# Building a nanobody interface on Fibrobacter Cas2

A phenylalanine near the C-terminal end of the target is the most distinctive feature of this site. It sits in a loop, a large aromatic side chain within reach of a binder, and beside it lie a helix and the edge of a strand that carry more greasy surface. The target is the CRISPR-associated endoribonuclease Cas2 from Fibrobacter, and the binder is a nanobody. Every structure and every outcome below was computed, not measured, so statements about binding are predictions throughout.

Target sequence: MKYLVAFDISNSRRRGRMVKLCLATGFRVQKSVFESFLDSVQVASFENEAEKIIDPDTDSVRLYPIDARADEGVRIVGCGKRIENPAFKVL

Starting nanobody: EVQLVESGGGLVQTGDSLRLSCAASGSISGLDAMAWFRQAPGKQRELVARVFSGGGTDYADFAKVRFTISRDTAKQTVYLQMSSLRPEDTAVYYCAVLTFGDDYWGQGTQVTVSS

Here is the predicted structure of the unmutated complex.
């Protein structure tokens, strides 16, 4: 199932780690917003890894399930291009 | 530790099709994507396509129409079907497994498209 993953993390190191976790599971649609592809077991794994990354006093991560009907209904205003992932440039 | 073995490269003519395969050995678990990258002489390595273990796909603009990525999770194998090949597709094609920890890379397979 697709999930919209949105996070609010101000610390650069923790934010970089969250971006890497999200890029392993999906693609970046805004700076702190991803569309991730996770089954029920993978959602639990994702949440567990996110908990290791974040500072629970200042950071948050939200996972919104997006079924096929909702996904087909997405509307975009402005630039709809995905943000390219810098991690793929290193090699 | 993950090891990747690519196959399917070769010399073909403009307009031909090729299918690349990459099998992963070792334990891959959790949150990952399998991907194809390519590197032409004198150019930087670039993403061709990737497929996430959760099922989504992502393509570079040049690949969206002519290339198809797929994954057999039971075999831990990723495929790249390339159609309507052009000389500019000439490159070494690398298989990768992208995790939030380490990334793993194959040794590459040469694809050469002659006019």

Both chains are numbered sequentially from their first residue, so nanobody positions do not follow an antibody numbering scheme.

The phenylalanine is the target's Phe88. In the starting model, the nanobody's Phe37, Arg50 and Leu98 packed against it. CDR1 Leu31 lay against the target's Thr25, Gln42, Ser45 and Phe46, while CDR2 Phe52 covered Ala24, Thr25, Gly26, Phe27 and Phe37. CDR2 Ser53 hydrogen-bonded to Gln42, and CDR3 Phe100 packed on Lys20, Leu21 and Glu49.

## The strand around Phe27

The first round combined D58E + G101R. Asp58, in CDR2, had formed a salt bridge with the target's Arg82, and Gly101, in CDR3, had offered a backbone hydrogen bond to Lys20. The double swap was predicted to bind better and became the current lead. Glu58 now packed on the target's Phe27 instead of pairing with Arg82, and Arg101 made only slight contact with Lys20 and Glu49. These contacts do not explain the gain, and the two swaps were not separated.

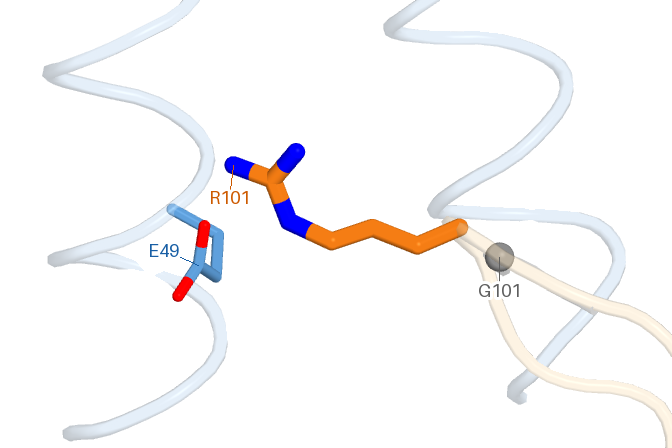
Close-up of G101R, with the old side chain gray, the new one orange and the target's Glu49 blue. Here and below, any dashes link polar atoms that lie close in one sampled model; the text counts only contacts that most of the models share.

The next round tested F52S + S53V + T57A + L98F. In the current lead, Phe52 covered the target's Ala24, Thr25, Gly26, Phe27 and Phe37, and Ser53 hydrogen-bonded to Gln42. Thr57 grazed Phe27, and Leu98 grazed Ala24. The modelled interaction got weaker, so the lead was kept. Ser52 reached only Phe27, while Val53 packed on Thr25 and Gln42 without the hydrogen bond. Ala57 and Phe98 kept the slight contacts of their predecessors. Elsewhere, the nanobody's Asp103 gained a salt bridge with Lys20, but Gly30 lost a backbone hydrogen bond to Gln42 and Leu31 lost its packing there. A likely contributor is that serine is too small and polar to replace phenylalanine on this greasy patch, though four swaps came together.

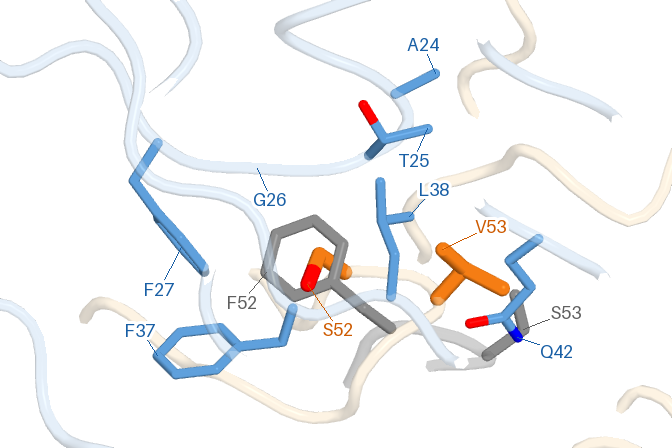
Close-up of F52S and S53V with the target's Ala24, Thr25, Gly26, Phe27, Phe37, Leu38 and Gln42.

A33L + G55N followed. Ala33, in CDR1, had only light contact with the target's Ala24, and Gly55, in CDR2, had equally light contact with Phe37. Predicted affinity fell sharply, and the lead was unchanged. The model did not settle on a reliable placement for the variant, so no new contacts can be described. Both swaps add bulk at positions close to the target, which may have been hard to accommodate, but the round cannot say which mattered more.

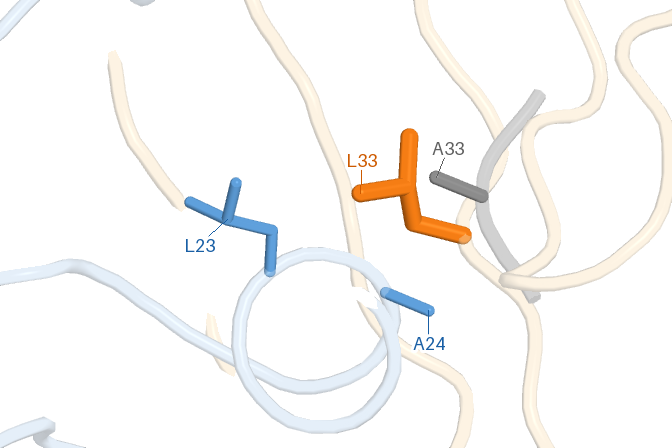
Close-up of A33L with the target's Leu23 and Ala24, the variant shown in orange.

F52M + D103E returned to the Phe27 patch. Phe52 still covered Ala24 through Phe27 and Phe37, while Asp103, in CDR3, had no lasting contact with the target. The pair was predicted to bind worse and was not carried forward. Met52 held on to Thr25, Gly26 and Phe37 but lost Ala24 and Phe27; Glu103 was as detached as the aspartate before it. The side chain of Arg50 gained a hydrogen bond to the backbone of Gly26, evidently without making up the difference. Methionine is greasy but not aromatic, and it probably covers this patch less completely than phenylalanine.

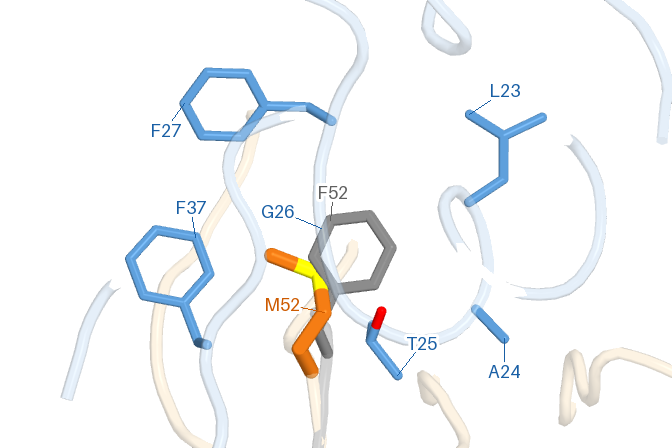
Close-up of F52M with the target's Leu23, Ala24, Thr25, Gly26, Phe27 and Phe37.

## The Lys20 helix and the C-terminal tail

The following round joined I28L + D32N + L98Y. Ile28 had no lasting target contact, and Asp32 and Leu98 each only brushed the target's Ala24. This combination was predicted to boost binding, and it replaced the current lead. Tyr98 packed on Lys20, Leu23, Ala24, Ala87 and Phe88, and its side chain hydrogen-bonded to the backbone of Lys20. Phe100 also gained packing on Ala24, while Leu28 and Asn32 behaved like the residues they replaced. Tyrosine offers both an aromatic ring and a polar hydroxyl, which makes L98Y the most plausible source of the gain, although it was not tested alone.

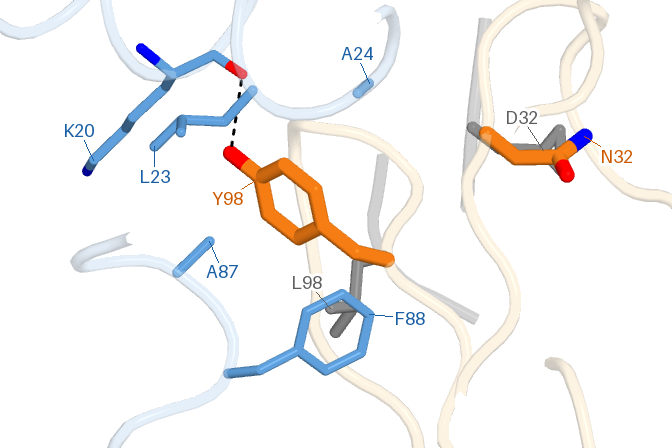
Close-up of L98Y and D32N with the target's Lys20, Leu23, Ala24, Ala87 and Phe88.

G54L + A96V added bulk in two loops. Gly54, in CDR2, lightly touched the target's Phe37 and Gln42, and Ala96, in CDR3, packed on Phe88. The result was a large predicted loss of binding, and the lead stayed in place. No dependable arrangement emerged from the model, leaving the new contacts unknown. Crowding is a reasonable suspicion, since both side chains grew, but the blame cannot be divided.

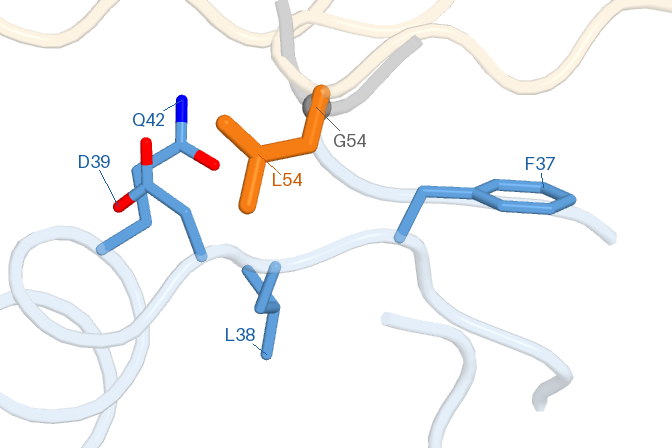
Close-up of G54L, laid onto the earlier design's pose, with the target's Phe37, Leu38, Asp39 and Gln42.

R50N + T57A + T99S trimmed three side chains. Arg50 now packed on the target's Asn85, Thr57 grazed Phe27 and Arg82, and Thr99 had no steady contact. Predicted affinity was essentially unchanged, so the current lead was retained. Asn50 touched Phe88 lightly, Ala57 kept only its brush with Phe27, and Ser99 came near Lys20 and Ala24. Arg101 gained a backbone hydrogen bond to Lys20, whereas Phe100 lost its packing on Ala24. The small gains and losses may simply have offset one another.

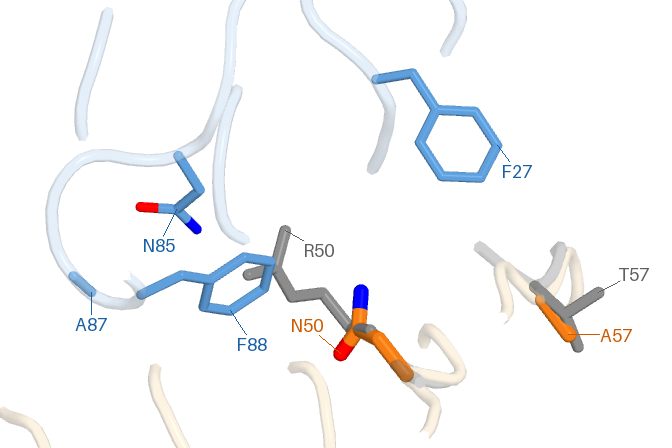
Close-up of R50N and T57A with the target's Phe27, Asn85, Ala87 and Phe88.

E58S + V97K + Y98R + D103Y changed four positions. Glu58 packed on the target's Phe27, Val97 lightly touched Phe88, and Tyr98 held its hydrogen bond and broad packing between Lys20 and Phe88. Asp103 still had no steady contact. The modelled interaction became far weaker, and the lead did not change. The variant had no trustworthy placement from which to read contacts. Replacing an aromatic ring with a charged arginine beside Lys20 is a plausible part of the problem, but any of the four swaps could have contributed.

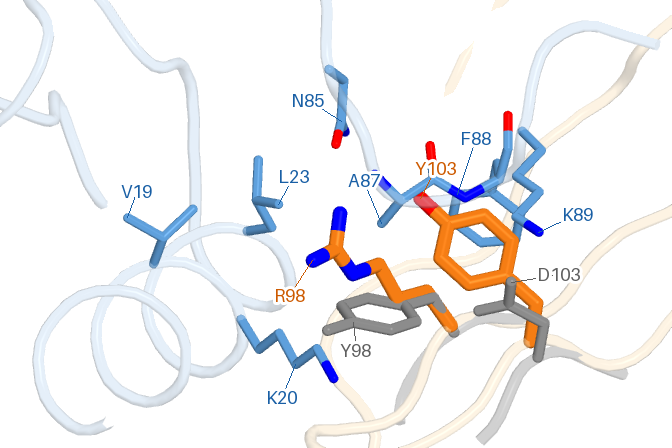
Close-up of Y98R and D103Y, laid onto the earlier design's pose, with the target's Val19, Lys20, Leu23, Asn85, Ala87, Phe88 and Lys89.

R50N + T99S repeated two earlier swaps without T57A. As before, Arg50 packed on Asn85 and Thr99 was free of steady contact. Binding was again predicted to be about the same, and the lead stood. Asn50 packed on Phe88, as did the nanobody's Leu47, and Ser99 made light contact with Lys20 and Ala24. Tyr98, however, lost its hydrogen bond to Lys20 and its packing on Lys20 and Ala24. The added contacts at Phe88 may have balanced that loss. Since the result matched the version with T57A, that swap seems to matter little in this setting.

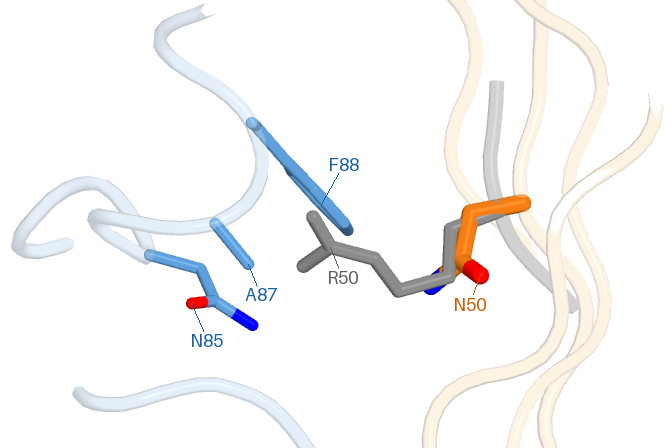
Close-up of R50N with the target's Asn85, Ala87 and Phe88.

## The CDR2 rim and Gln42

G30N + R50Y + S53N came next. Gly30 gave a backbone hydrogen bond to the target's Gln42, Ser53 bonded to the same residue through both backbone and side chain, and Arg50 packed on Asn85. The trio was predicted to diminish binding and was set aside. The nanobody settled in a different pose: Tyr50 packed on Phe27, Phe37, Glu84 and Pro86 and hydrogen-bonded to the backbone of Glu84, but Asn30 had no steady contact and Asn53 only grazed Leu23. The lost hydrogen bonds to Gln42 probably outweighed what the new tyrosine gained.

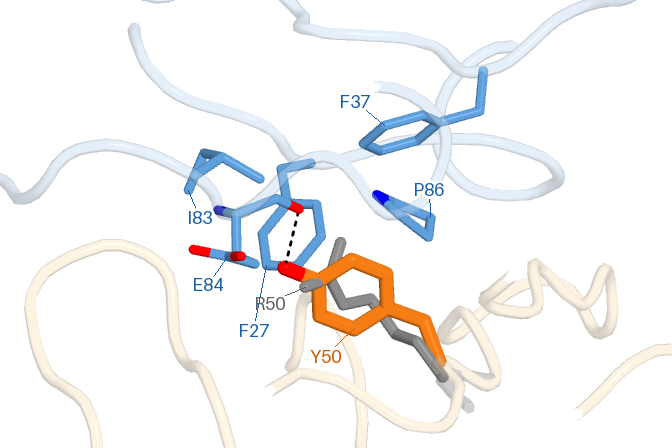
Close-up of R50Y, with the old binder laid onto the new pose, and the target's Phe27, Phe37, Ile83, Glu84 and Pro86.

S53N + E58I + R101Y + D103A kept one of those swaps and added three. Ser53 again supplied the hydrogen bonds to Gln42, Glu58 packed on Phe27, Arg101 formed a salt bridge with Glu49, and Asp103 was without steady contact. Predicted affinity dropped by a large margin, leaving the lead as it was. The pose shifted here too. Ile58 packed on the target's Phe37, Tyr101 on Cys79, and Ala103 on nothing lasting, while Asn53 once more only grazed Leu23. Losing the Gln42 hydrogen bonds is again a likely contributor, but not one this round isolates.

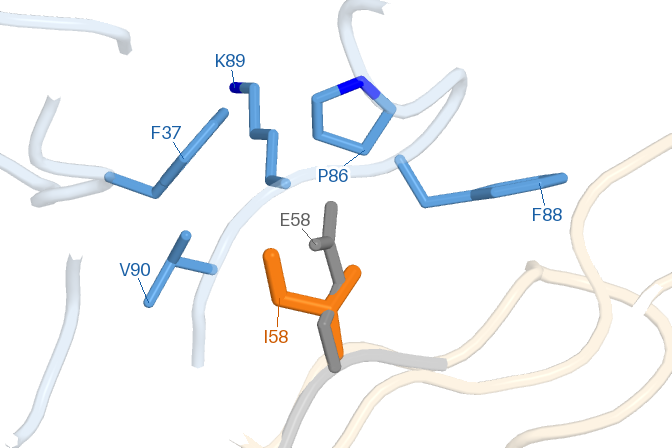
Close-up of E58I, with the old binder laid onto the new pose, and the target's Phe37, Pro86, Phe88, Lys89 and Val90.

L31V + G55N + E58Y touched CDR1 and CDR2. Leu31 packed on the target's Thr25, Gln42, Ser45 and Phe46, Gly55 lightly met Phe37, and Glu58 lay against Phe27. The variant was predicted to bind much worse, and the lead remained. Its position on the target was too uncertain to assign contacts. Valine is shorter than leucine and may fill the space near Phe46 less well, though the two CDR2 swaps are equally open to suspicion.

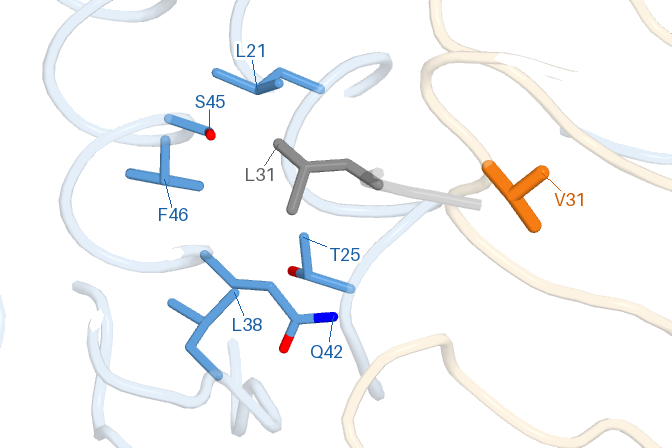
Close-up of L31V, laid onto the earlier design's pose, with the target's Leu21, Thr25, Leu38, Gln42, Ser45 and Phe46.

## From Ser45 across to Phe88

G30K + R50N + T99S + R101G combined two familiar swaps with two new ones. Gly30 had its backbone hydrogen bond to Gln42, Arg50 its packing on Asn85, and Arg101 its salt bridge with Glu49; Thr99 had no steady contact. The modelled interaction got stronger, and this version became the current lead. Lys30 packed on the target's Ser45, Asn50 lightly touched Phe88, Gly101 barely reached Lys20, and Ser99 stayed clear. Ala35 and Asp103 gained packing on Phe88, while Tyr98 lost its packing on Lys20 and Phe100 lost Leu21 and Ala24. Because R50N + T99S alone had changed little, the gain probably depended on G30K, R101G or both.

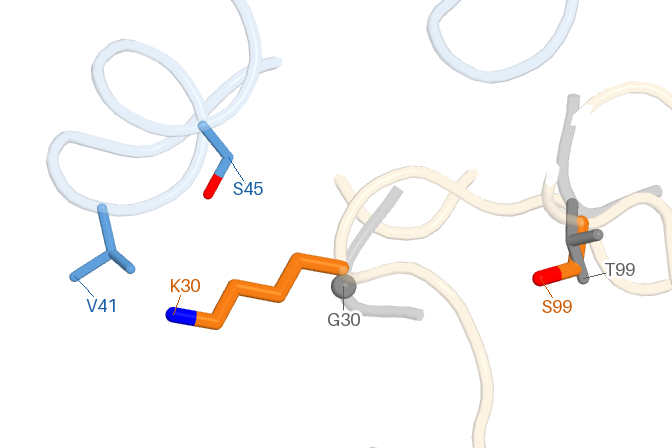
Close-up of G30K and T99S with the target's Val41 and Ser45.

L31F + M34W enlarged two CDR1 side chains. Leu31 still packed on Thr25, Gln42, Ser45 and Phe46, and Met34 lightly touched Phe88. Binding was predicted to be greatly diminished, so the lead was not replaced. The modelling gave no firm position for the new rings. Their size may have been too much for the space available, with tryptophan the larger addition.

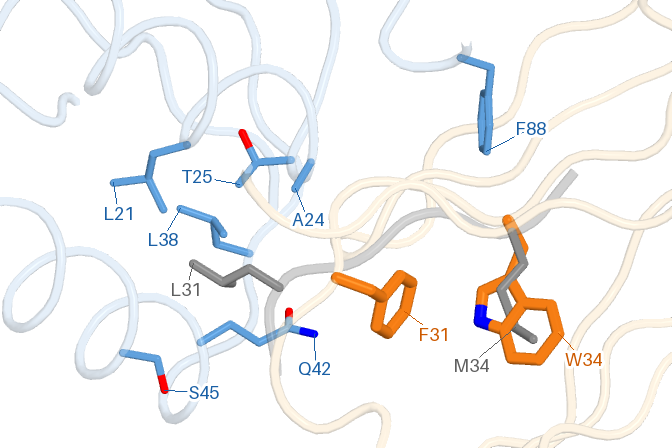
Close-up of L31F and M34W, laid onto the earlier design's pose, with the target's Leu21, Ala24, Thr25, Leu38, Gln42, Ser45 and Phe88.

A33V + S53D tested a bulkier residue and a charged one. Ala33 now packed on Phe88, and Ser53 kept its backbone and side-chain hydrogen bonds to Gln42. Predicted affinity again fell far, and the lead held. With no reliable pose, the fate of those contacts is unknown. Extra bulk at position 33 and a negative charge at position 53 are both possible causes.

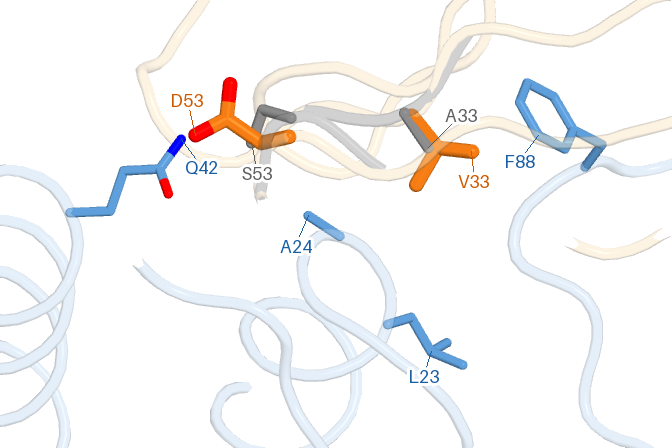
Close-up of A33V and S53D, laid onto the earlier design's pose, with the target's Leu23, Ala24, Gln42 and Phe88.

V97M + Y98H + D103H reworked CDR3. Val97 lightly touched Phe88, Asp103 packed on it, and Tyr98 packed on Leu23, Ala24, Ala87 and Phe88 while hydrogen-bonding to the backbone of Lys20. This set was predicted to bind worse, and the current lead survived. His98 kept the packing but not the hydrogen bond. His103 moved to Ala87 and Leu91, and Met97 had no steady contact. Phe100 regained Leu21, but Lys30 lost Ser45, Arg45 lost Val90 and Ala96 lost Phe88. The missing hydrogen bond to Lys20 may account for part of the decline.

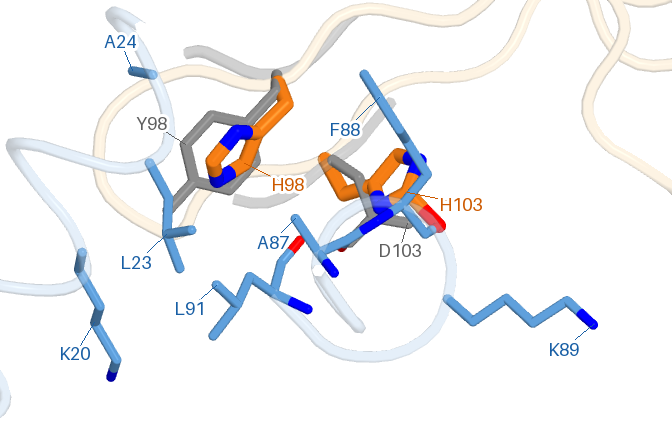
Close-up of Y98H and D103H with the target's Lys20, Leu23, Ala24, Ala87, Phe88, Lys89 and Leu91.

The best design overall was therefore the one carrying G30K + R50N + T99S + R101G on top of the earlier gains. It was predicted to bind far better than the starting nanobody, with a confident modelled interface. Position 101 had returned to its original glycine.

Final nanobody: EVQLVESGGGLVQTGDSLRLSCAASGSLSKLNAMAWFRQAPGKQRELVANVFSGGGTEYADFAKVRFTISRDTAKQTVYLQMSSLRPEDTAVYYCAVYSFGDDYWGQGTQVTVSS

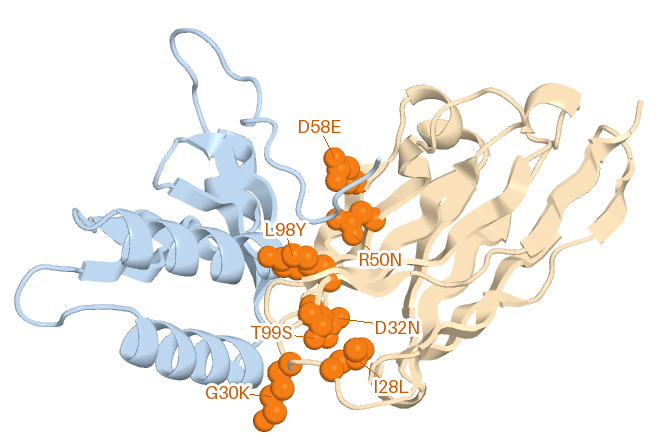
The whole final complex, with the target pale blue, the binder pale orange and the side chains that differ from the start shown as orange spheres.

## What this target wants from a binder

The predictions favor a large aromatic residue at nanobody position 52, laid over the target's Ala24 to Phe27 and Phe37. Phenylalanine did this best; serine and methionine both came with losses, though never alone. Position 98 favors tyrosine, which can pack between Leu23 and Phe88 and hydrogen-bond to the backbone of Lys20. Histidine and arginine there belonged to weaker combinations.

At position 53, the small, polar serine suits Gln42. Valine, asparagine and aspartate all appeared in losing rounds. Leu31 seems well matched to the pocket formed by Thr25, Gln42, Ser45 and Phe46, since both a smaller and a larger replacement accompanied large losses. Nearby, lysine at position 30 is compatible with Ser45 and was part of a gain.

Around Phe88, the predictions favor a compact surface: alanine at positions 33, 35 and 96, supported by the framework's Phe37 and Trp105. Bulkier residues at 33 and 96 are best avoided, as are leucine at 54 and asparagine at 55, although partner swaps leave each individual effect uncertain. Glutamate at 58 and aspartate at 103 are also the safer choices, since every replacement tried after they were in place came in a losing combination. Position 50 is more forgiving: asparagine was tolerated, while tyrosine came with a shifted pose and weaker predicted binding. At position 101, arginine and glycine each featured in a gain, so neither is clearly required.